# Editing an antibody against the GspE N-terminal domain

The target is a bacterial type II secretion system protein GspE N-terminal domain-containing protein.

Target sequence: MKKSASKNSKEPKQSGDSSENKTLLGQILVELGYITIYQLDEALQIQREDNAKGLEQKALGQILLELGYCGPNQLIRGIQVQSEYRKVAPSED

Starting antibody Fv, with heavy (HC) and light (LC) chains each numbered sequentially: VH: QVQLQQSGPRLVRPSQTLSLTCAISGDSISTSNIPWNWIRQSPSRGLEWLGYTLYYKGFHNDYAVSVKSRITVNPDTSRNQFTLQLNSVTPEDTALYYCARDGGGNTLGYWGQGTLVTVSS VL: QSALTQPASVSGSPGQSITISCTGTSSDVGDLFDISWYQQHPDKAPKVLLYWDSYRPSGVSSRFSGSKSGNTASLTISGLQAEDQADYHCSSKGEGQRYVFGGGTKLTVL

Predicted structure:
């Protein structure tokens, strides 16, 4: 039985208003194998904690780079893939 | 400041299990999302990544396809160490074995001193 | 596991510049845009020289520089010194957080 798959049910709370496309970026980076789901979860937790403390809200990619979890070129590739998803299948429509 | 000290036997007979230990000082095996790796090196294959263990809400492991059926990496939080267990060894497993911790920038930043393991009758 | 291709050996004289190449073989090697370089002297563990293609950790001489064009990364050592005689390995962190290494390059300082 696939227990961990049921836990990854498209976590809608991660897609906050201004960061919805950036949350999709995190999932794309995991699917490409550039980061693990554990690294993504930690980076998102840091982002939320910084926002709750009133600190400057950093983009997810910046946090991942600062943590050293992915490289700049991997991040660029993730952004390219994200852009391609918008061209082919804008699911919001 | 992070130091990795390896120990274990240097001669192993074919078909037996190779077991090596890496003791950690200056850091914790339970540090979140830090992979603790085993790598080996031989003249014919160069450096070869074997696998890791990492902690994030429990321990998670991953292994190289070439050894996946025979390898286990075991963390030990009480002793702050991790072990490599490689089953059913053959002379092709003769190599210099290293433990290493991930560093920043997708690098292996901290290495043990190395253990030359010979698999021979 | 995919291979990164390096020349088996290179040589140079003191004061010269030399370049060591590292070429990826496919898109399944992981992202070749983020190459690391290690220096390994005899009987010692590898040491990080460069990461993210060209970034130097603190304490690494500026004589070591990195670049990348297409699927080939390059390590350049300028002002070659006798102590630079070592093995050099390129690496990337590929699919699933797994490390991939080149075959290594033995640098001889003549």
């Amino acid at each position: 039985m696939k227990k961990s798959a049921s836990k990854n049910s498209k976590e809608p709370k991660q897609s906050g208003d201004s960061s919805e496309n950036k949350t999709l970026l995190g999932q794309i980076l995991v699917e490409l194998g550039y980061i693990t789901i554990y690294q993504l979860d930690e980076a998102l937790q840091i982002q939320r904690e910084d926002n709750a403390k009133g600190l400057e809200q950093k983009a997810l990619g910046q946090i991942l780079l600062e943590l050293g979890y992915c490289g700049p070129n991997q991040l660029i590739r993730g952004i390219q893939v994200q852009s391609e998803y918008r061209k082919v299948a804008p699911s919001e429509d | 400041q992070v130091q990795l000290q390896q120990s274990g036997p240097r001669l192993v007979r074919p078909s037996q299990t190779l077991s090596l230990t890496c003791a950690i000082s200056g850091d914790s095996i339970s540090t979140s999302n830090i992979p603790w790796n085993w790598i080996r090196q031989s003249p014919s294959r160069g450096l070869e990544w074997l696998g890791y263990t990492l902690y994030y809400k429990g321990f998670h492991n991953d292994y190289a396809v070439s050894v996946k059926s025979r390898i286990t990496v075991n963390p030990d939080t009480s002793r702050n160490q991790f072990t490599l267990q490689l089953n059913s060894v053959t002379p092709e497993d003769t190599a210099l074995y290293y433990c290493a911790r991930d560093g920043g920038g997708n690098t292996l930043g901290y290495w043990g001193q190395g253990t030359l393991v010979t698999v021979s009758s | 596991q995919s291979a990164l291709t390096q020349p088996a050996s290179v040589s140079g004289s003191p004061g010269q510049s030399i370049t060591i190449s590292c070429t990826g073989t496919s898109s399944d090697v992981g992202d070749l845009f983020d190459i690391s370089w290690y220096q390994q002297h005899p009987d010692k563990a590898p040491k990080v020289l460069l990461y993210w293609d060209s970034y130097r950790p603190s304490g690494v001489s500026s004589r070591f520089s990195g670049s990348k064009s297409g699927n080939t990364a390059s390590l350049t050592i300028s002002g070659l010194q006798a102590e630079d005689q070592a093995d050099y390995h390129c690496s990337s962190k590929g699919e699933g957080q797994r490390y991939v290494f080149g075959g290594g390059t033995k640098l001889t300082v003549l």

All structures here are computer models, and the binding effects are predicted from them rather than measured.

## Trial 1

The edits are HC asparagine 106 to glutamate, LC phenylalanine 33 to aspartate and LC tryptophan 52 to arginine. HC Asn106 hydrogen-bonds to target Gln74, the LC Phe33 backbone bonds to target Asn73, and LC Trp52 rests against target Leu65, Gly71 and Pro72.

The variant is predicted to bind worse than the start and cannot be placed reliably. The new charges may suit this uncharged patch poorly.

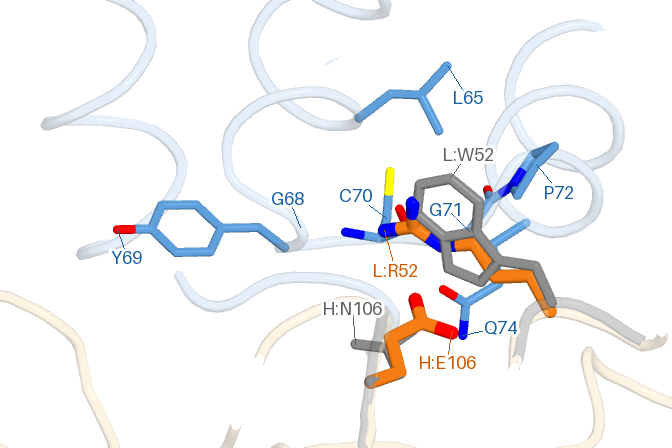
LC tryptophan 52 to arginine and HC asparagine 106 to glutamate, overlaid on the earlier pose, with old side chains gray, new ones orange and target residues, including Leu65, Pro72 and Gln74, blue. Only one of the repeated predictions is pictured each time, with dashes for its possible hydrogen bonds; the text counts only contacts that most of the models share.

## Trial 2

This trial changes HC histidine 60 to tyrosine, LC phenylalanine 33 to asparagine and LC tryptophan 52 to isoleucine. HC His60 touches and hydrogen-bonds to target Tyr38, while the LC pair meets target Leu65 and Gly71 through Asn73.

The modelled interface deteriorates sharply, so the start is retained. No dependable pose emerges, though losing the broad tryptophan ring may contribute.

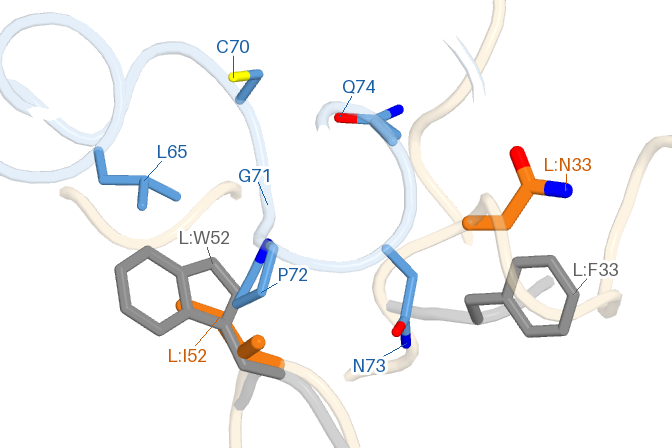
LC tryptophan 52 to isoleucine and phenylalanine 33 to asparagine, overlaid on the earlier pose near target Pro72 and Asn73.

## Trial 3

The edit is LC glycine 96 to methionine, where the backbone hydrogen-bonds to that of target Gly33.

Predicted binding is about the same, and the edit is not kept. The bond survives, probably because it needs no side chain, while LC Trp52 loses touch with target Leu65.

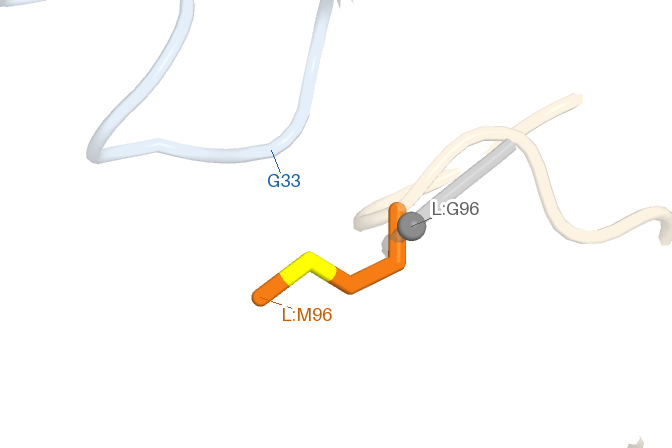
LC glycine 96 to methionine beside target Gly33.

## Trial 4

Next comes HC tyrosine 56 to leucine. This CDR-H2 tyrosine lies against Tyr38, Asp41 and Glu42 on a target helix and hydrogen-bonds to Asp41.

The variant is predicted to bind more weakly than the start. Its placement is uncertain, but leucine lacks both the flat ring and the hydroxyl that seem to suit this helix.

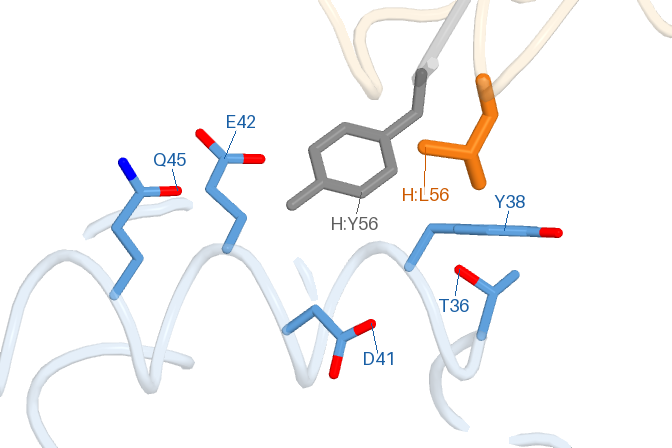
HC tyrosine 56 to leucine near target Tyr38, Asp41 and Glu42.

## Trial 5

Changing HC tyrosine 56 to lysine puts a positive charge where the ring meets target Tyr38 and the acidic Asp41 and Glu42.

This design is predicted to bind far worse, with no trustworthy pose. Complementary charge apparently cannot replace the tyrosine's shape and hydrogen bonding.

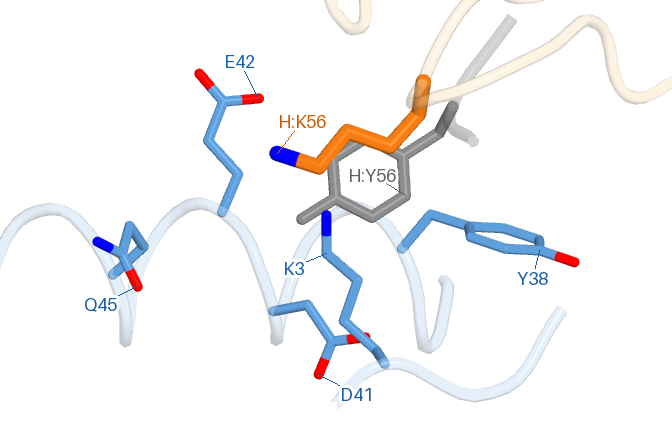
HC tyrosine 56 to lysine near target Tyr38, Asp41 and Glu42.

## Trial 6

The edits are LC phenylalanine 33 to lysine and LC glutamine 97 to asparagine. The phenylalanine's backbone bonds to target Asn73; the glutamine bonds to the backbone of target Tyr34 and touches Thr36.

The modelled interface improves, making this the best design so far. LC Asn97 still touches target Thr36, while LC Lys33 has no consistent partner. The pose shifts: HC Leu54 meets target Tyr38, the LC Leu32 backbone bonds to target Tyr34, and LC Asp34 trades target Gly71 and Asn73 for Gln74. The gain may come from this resettling, which cannot be assigned to either edit.

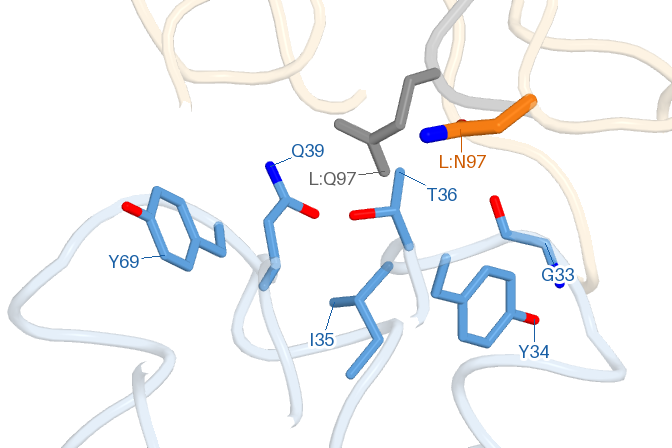
LC glutamine 97 to asparagine near target Tyr34 and Thr36.

## Trial 7

This trial pairs HC tyrosine 56 to phenylalanine with LC lysine 33 to arginine. The tyrosine now hydrogen-bonds to target Asp41, Gln45 and the Glu42 backbone; the lysine has no regular contact.

The variant is predicted to bind far more weakly than the trial 6 design. Without a reliable pose, the missing hydroxyl is a plausible but unproven cause.

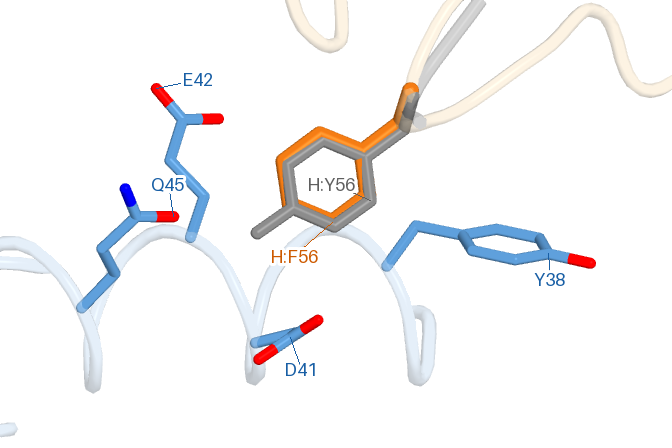
HC tyrosine 56 to phenylalanine near target Asp41, Glu42 and Gln45.

## Trial 8

The edits are HC histidine 60 to methionine, HC asparagine 106 to glutamine and LC lysine 33 to aspartate. The histidine leans on target Tyr38, the asparagine grazes target Tyr34 and Gln74, and the lysine is unengaged.

The combination is predicted to bind worse. In a shifted pose, HC Met60 still meets target Tyr38, HC Gln106 reaches target Cys70, Gly71 and Gln74, and LC Asp33 skims target Tyr34 and Gln74. LC Asp34 loses a salt bridge to target Arg77, which may help outweigh the new contacts.

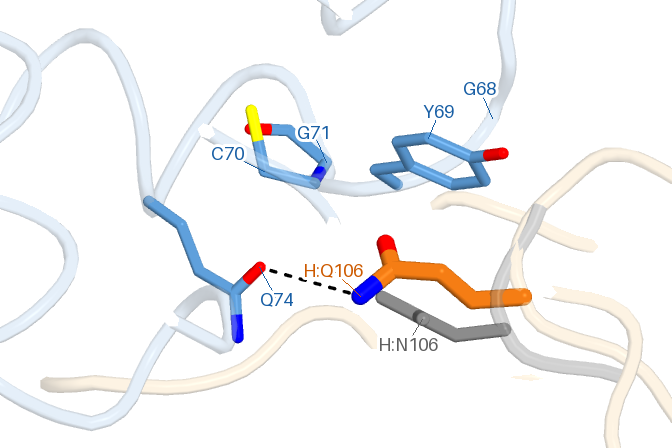
HC asparagine 106 to glutamine near target Cys70, Gly71 and Gln74, with the old binder overlaid on the new pose.

## Trial 9

HC tyrosine 56 to histidine accompanies LC aspartate 34 to glutamate. The tyrosine spans target Tyr38 to Gln45, while the aspartate bonds to target Gln74 and pairs with Arg77.

The modelled interface deteriorates. HC His56 retains target Tyr38 and Asp41 but loses Glu42 and Gln45. LC Glu34 contacts target Tyr34 and Gln74 without the salt bridge. Either loss could be responsible.

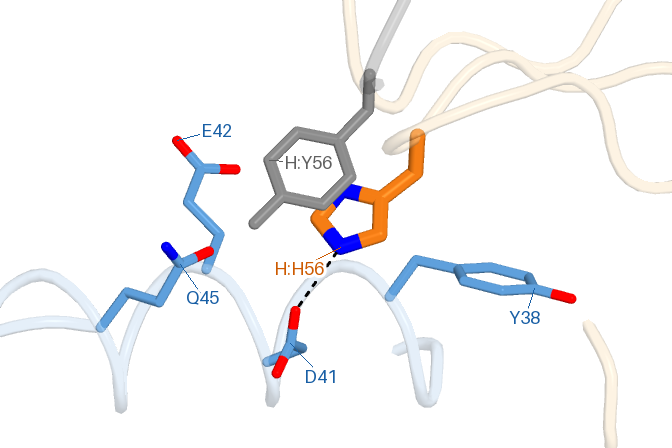
HC tyrosine 56 to histidine near target Tyr38 and Asp41.

## Trial 10

Here the edits are HC histidine 60 to arginine and LC tryptophan 52 to tyrosine. The histidine sits against target Tyr38, the tryptophan against target Gly71 and Pro72.

The variant is predicted to bind worse, so the trial 6 design stays. HC Arg60 keeps target Tyr38, LC Tyr52 hydrogen-bonds to target Gln74 and the Gly71 backbone, and LC Tyr55 meets target Asn73. These contacts do not explain the decline.

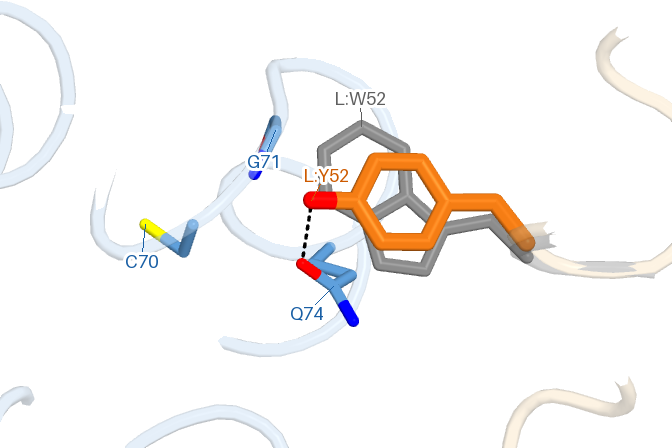
LC tryptophan 52 to tyrosine near target Gly71 and Gln74, with the old binder overlaid on the new pose.

## Trial 11

The edit is HC serine 32 to arginine, in CDR-H1. The serine only brushes target Glu42 and Tyr69.

This variant is predicted to bind more tightly and becomes the best design so far. HC Arg32 lies along target Glu42 and forms a salt bridge with it. A long, positive side chain probably helps by engaging an acid that serine hardly reaches.

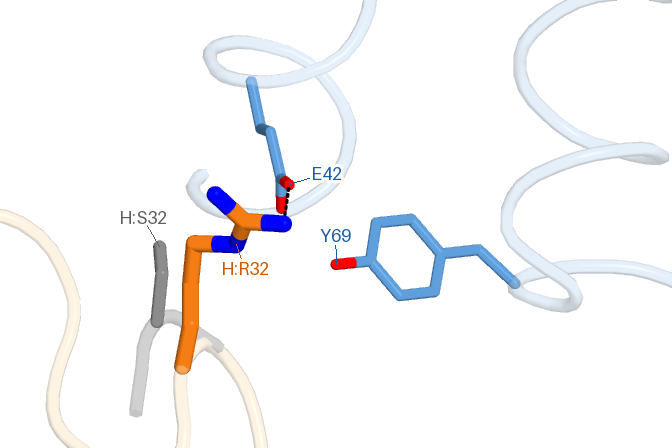
HC serine 32 to arginine near target Glu42 and Tyr69.

## Trial 12

This trial combines HC tyrosine 56 to phenylalanine, HC histidine 60 to valine and LC lysine 93 to histidine. Both HC residues touch target Tyr38, with the tyrosine also bonding to Asp41, Glu42 and Gln45. The lysine grazes target Gly33.

The modelled interface deteriorates greatly, leaving no convincing pose. As in trial 7, removing the tyrosine hydroxyl is a likely contributor.

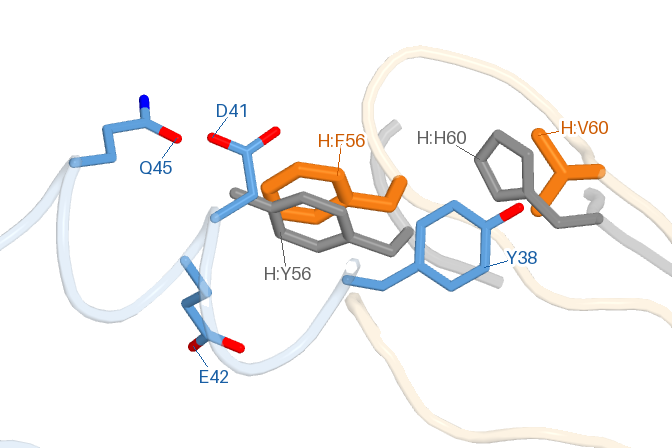
HC tyrosine 56 to phenylalanine and histidine 60 to valine near target Tyr38 and Asp41.

## Trial 13

The edits are LC lysine 33 to arginine and LC tryptophan 52 to tyrosine. The lysine currently bonds to the backbone of target Leu32, and the tryptophan touches target Gly71 and Gln74.

Predicted binding is essentially unchanged, and neither edit is kept. LC Arg33 skims target Leu32 and Tyr34, while LC Tyr52 stays against target Gly71. This tolerance hints that the HC edits drive the losses in trials 7 and 10.

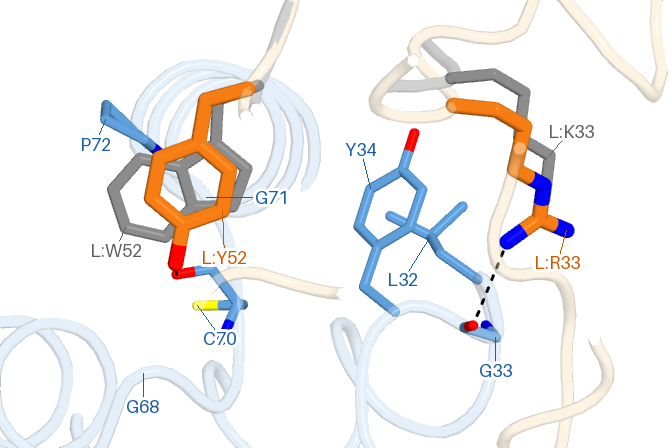
LC tryptophan 52 to tyrosine and lysine 33 to arginine near target Leu32, Tyr34 and Gly71, with the old binder overlaid on the new pose.

## Trial 14

LC lysine 93 to histidine now comes alone, at the fringe of target Gly33.

The modelled interface holds about level, so the trial 11 design stays. The histidine makes the same faint contact, and LC Asp34 settles against target Gln74. The HC pair therefore probably accounts for trial 12.

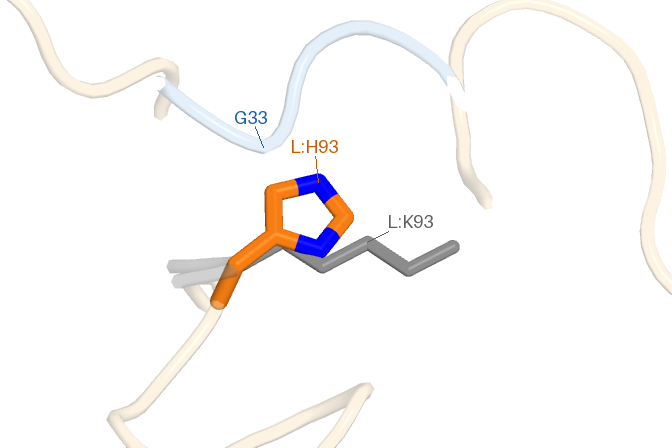
LC lysine 93 to histidine beside target Gly33.

## Trial 15

The edits are HC asparagine 33 to serine, LC lysine 33 to glycine and LC glutamate 95 to aspartate. The asparagine nestles among target Tyr38, Gln39 and Tyr69, bonding to Glu42 and the Tyr38 backbone. The lysine bonds to target Leu32, and the glutamate has no stable partner.

The variant is predicted to bind far worse, and its position is unresolved. Serine may be too short to replace the asparagine's bonds, although that edit is not isolated.

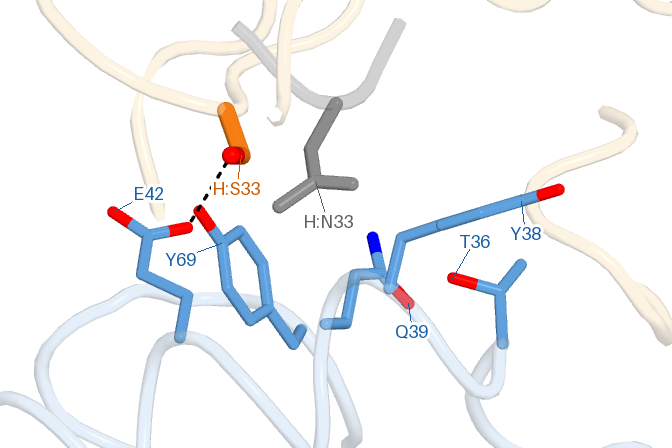
HC asparagine 33 to serine near target Tyr38, Gln39 and Glu42.

## Trial 16

This trial changes HC glycine 105 to arginine, LC leucine 32 to tyrosine and LC lysine 33 to alanine. The glycine makes no lasting contact. The leucine touches target Leu32, Arg77 and Val81, its backbone bonding to Tyr34, and the lysine bonds to target Leu32.

The variant is predicted to bind better, and the edits are kept. HC Arg105 bonds backbone to backbone with target Gly68. LC Tyr32 rests against target Arg77 and Gln80, hydrogen-bonding to the latter. As the pose shifts, LC Asp34 and the LC Ala33 backbone bond to target Asn73, while HC Leu54 releases target Tyr38 and HC Lys57 releases target Gln45. A closer fit along the target's Asn73 helix may explain the gain, but no single edit can be credited.

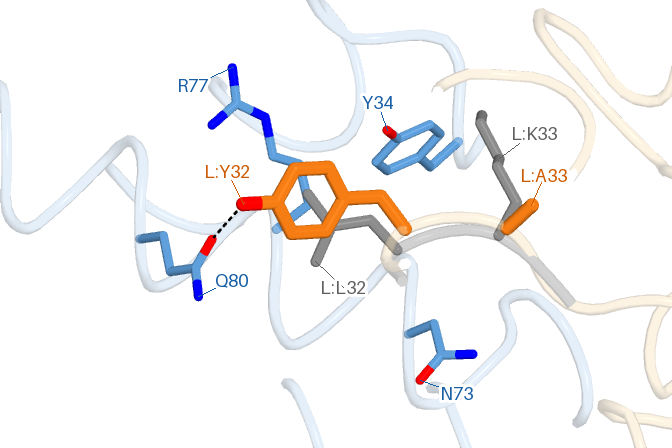
LC leucine 32 to tyrosine and lysine 33 to alanine near target Asn73, Arg77 and Gln80, with the old binder overlaid on the new pose.

## What this target wants from a binder

The best design overall comes from trial 16: VH: QVQLQQSGPRLVRPSQTLSLTCAISGDSISTRNIPWNWIRQSPSRGLEWLGYTLYYKGFHNDYAVSVKSRITVNPDTSRNQFTLQLNSVTPEDTALYYCARDGGRNTLGYWGQGTLVTVSS VL: QSALTQPASVSGSPGQSITISCTGTSSDVGDYADISWYQQHPDKAPKVLLYWDSYRPSGVSSRFSGSKSGNTASLTISGLQAEDQADYHCSSKGEGNRYVFGGGTKLTVL

It carries HC Arg32 and Arg105 with LC Tyr32, Ala33 and Asn97. It is predicted to bind far better than the start, with moderate confidence in the modelled interface.

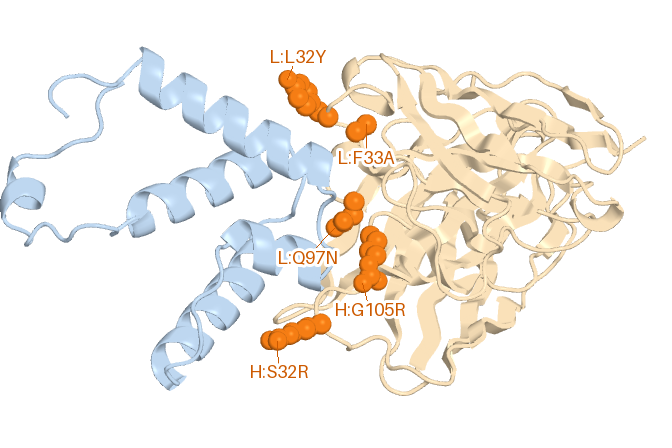
The final complex, with the target pale blue, the binder pale orange and side chains that differ from the start as orange spheres.

At the target helix bearing Tyr38, Asp41 and Glu42, the predictions favor a hydroxyl-bearing ring at HC Tyr56, a hydrogen-bonding amide at HC Asn33, a polar ring at HC His60, and positive charges at HC Arg32 and Lys57. From target Gly71 to Gln80, they favor aromatic rings at LC positions 32 and 52, with LC Asp34 and Asp53 bonding to target Asn73.

The predictions disfavor replacing HC Tyr56, even with a complementary charge. Less certainly, because these edits come in combinations, they disfavor shortening HC Asn33, replacing HC His60 or removing the ring at LC position 52.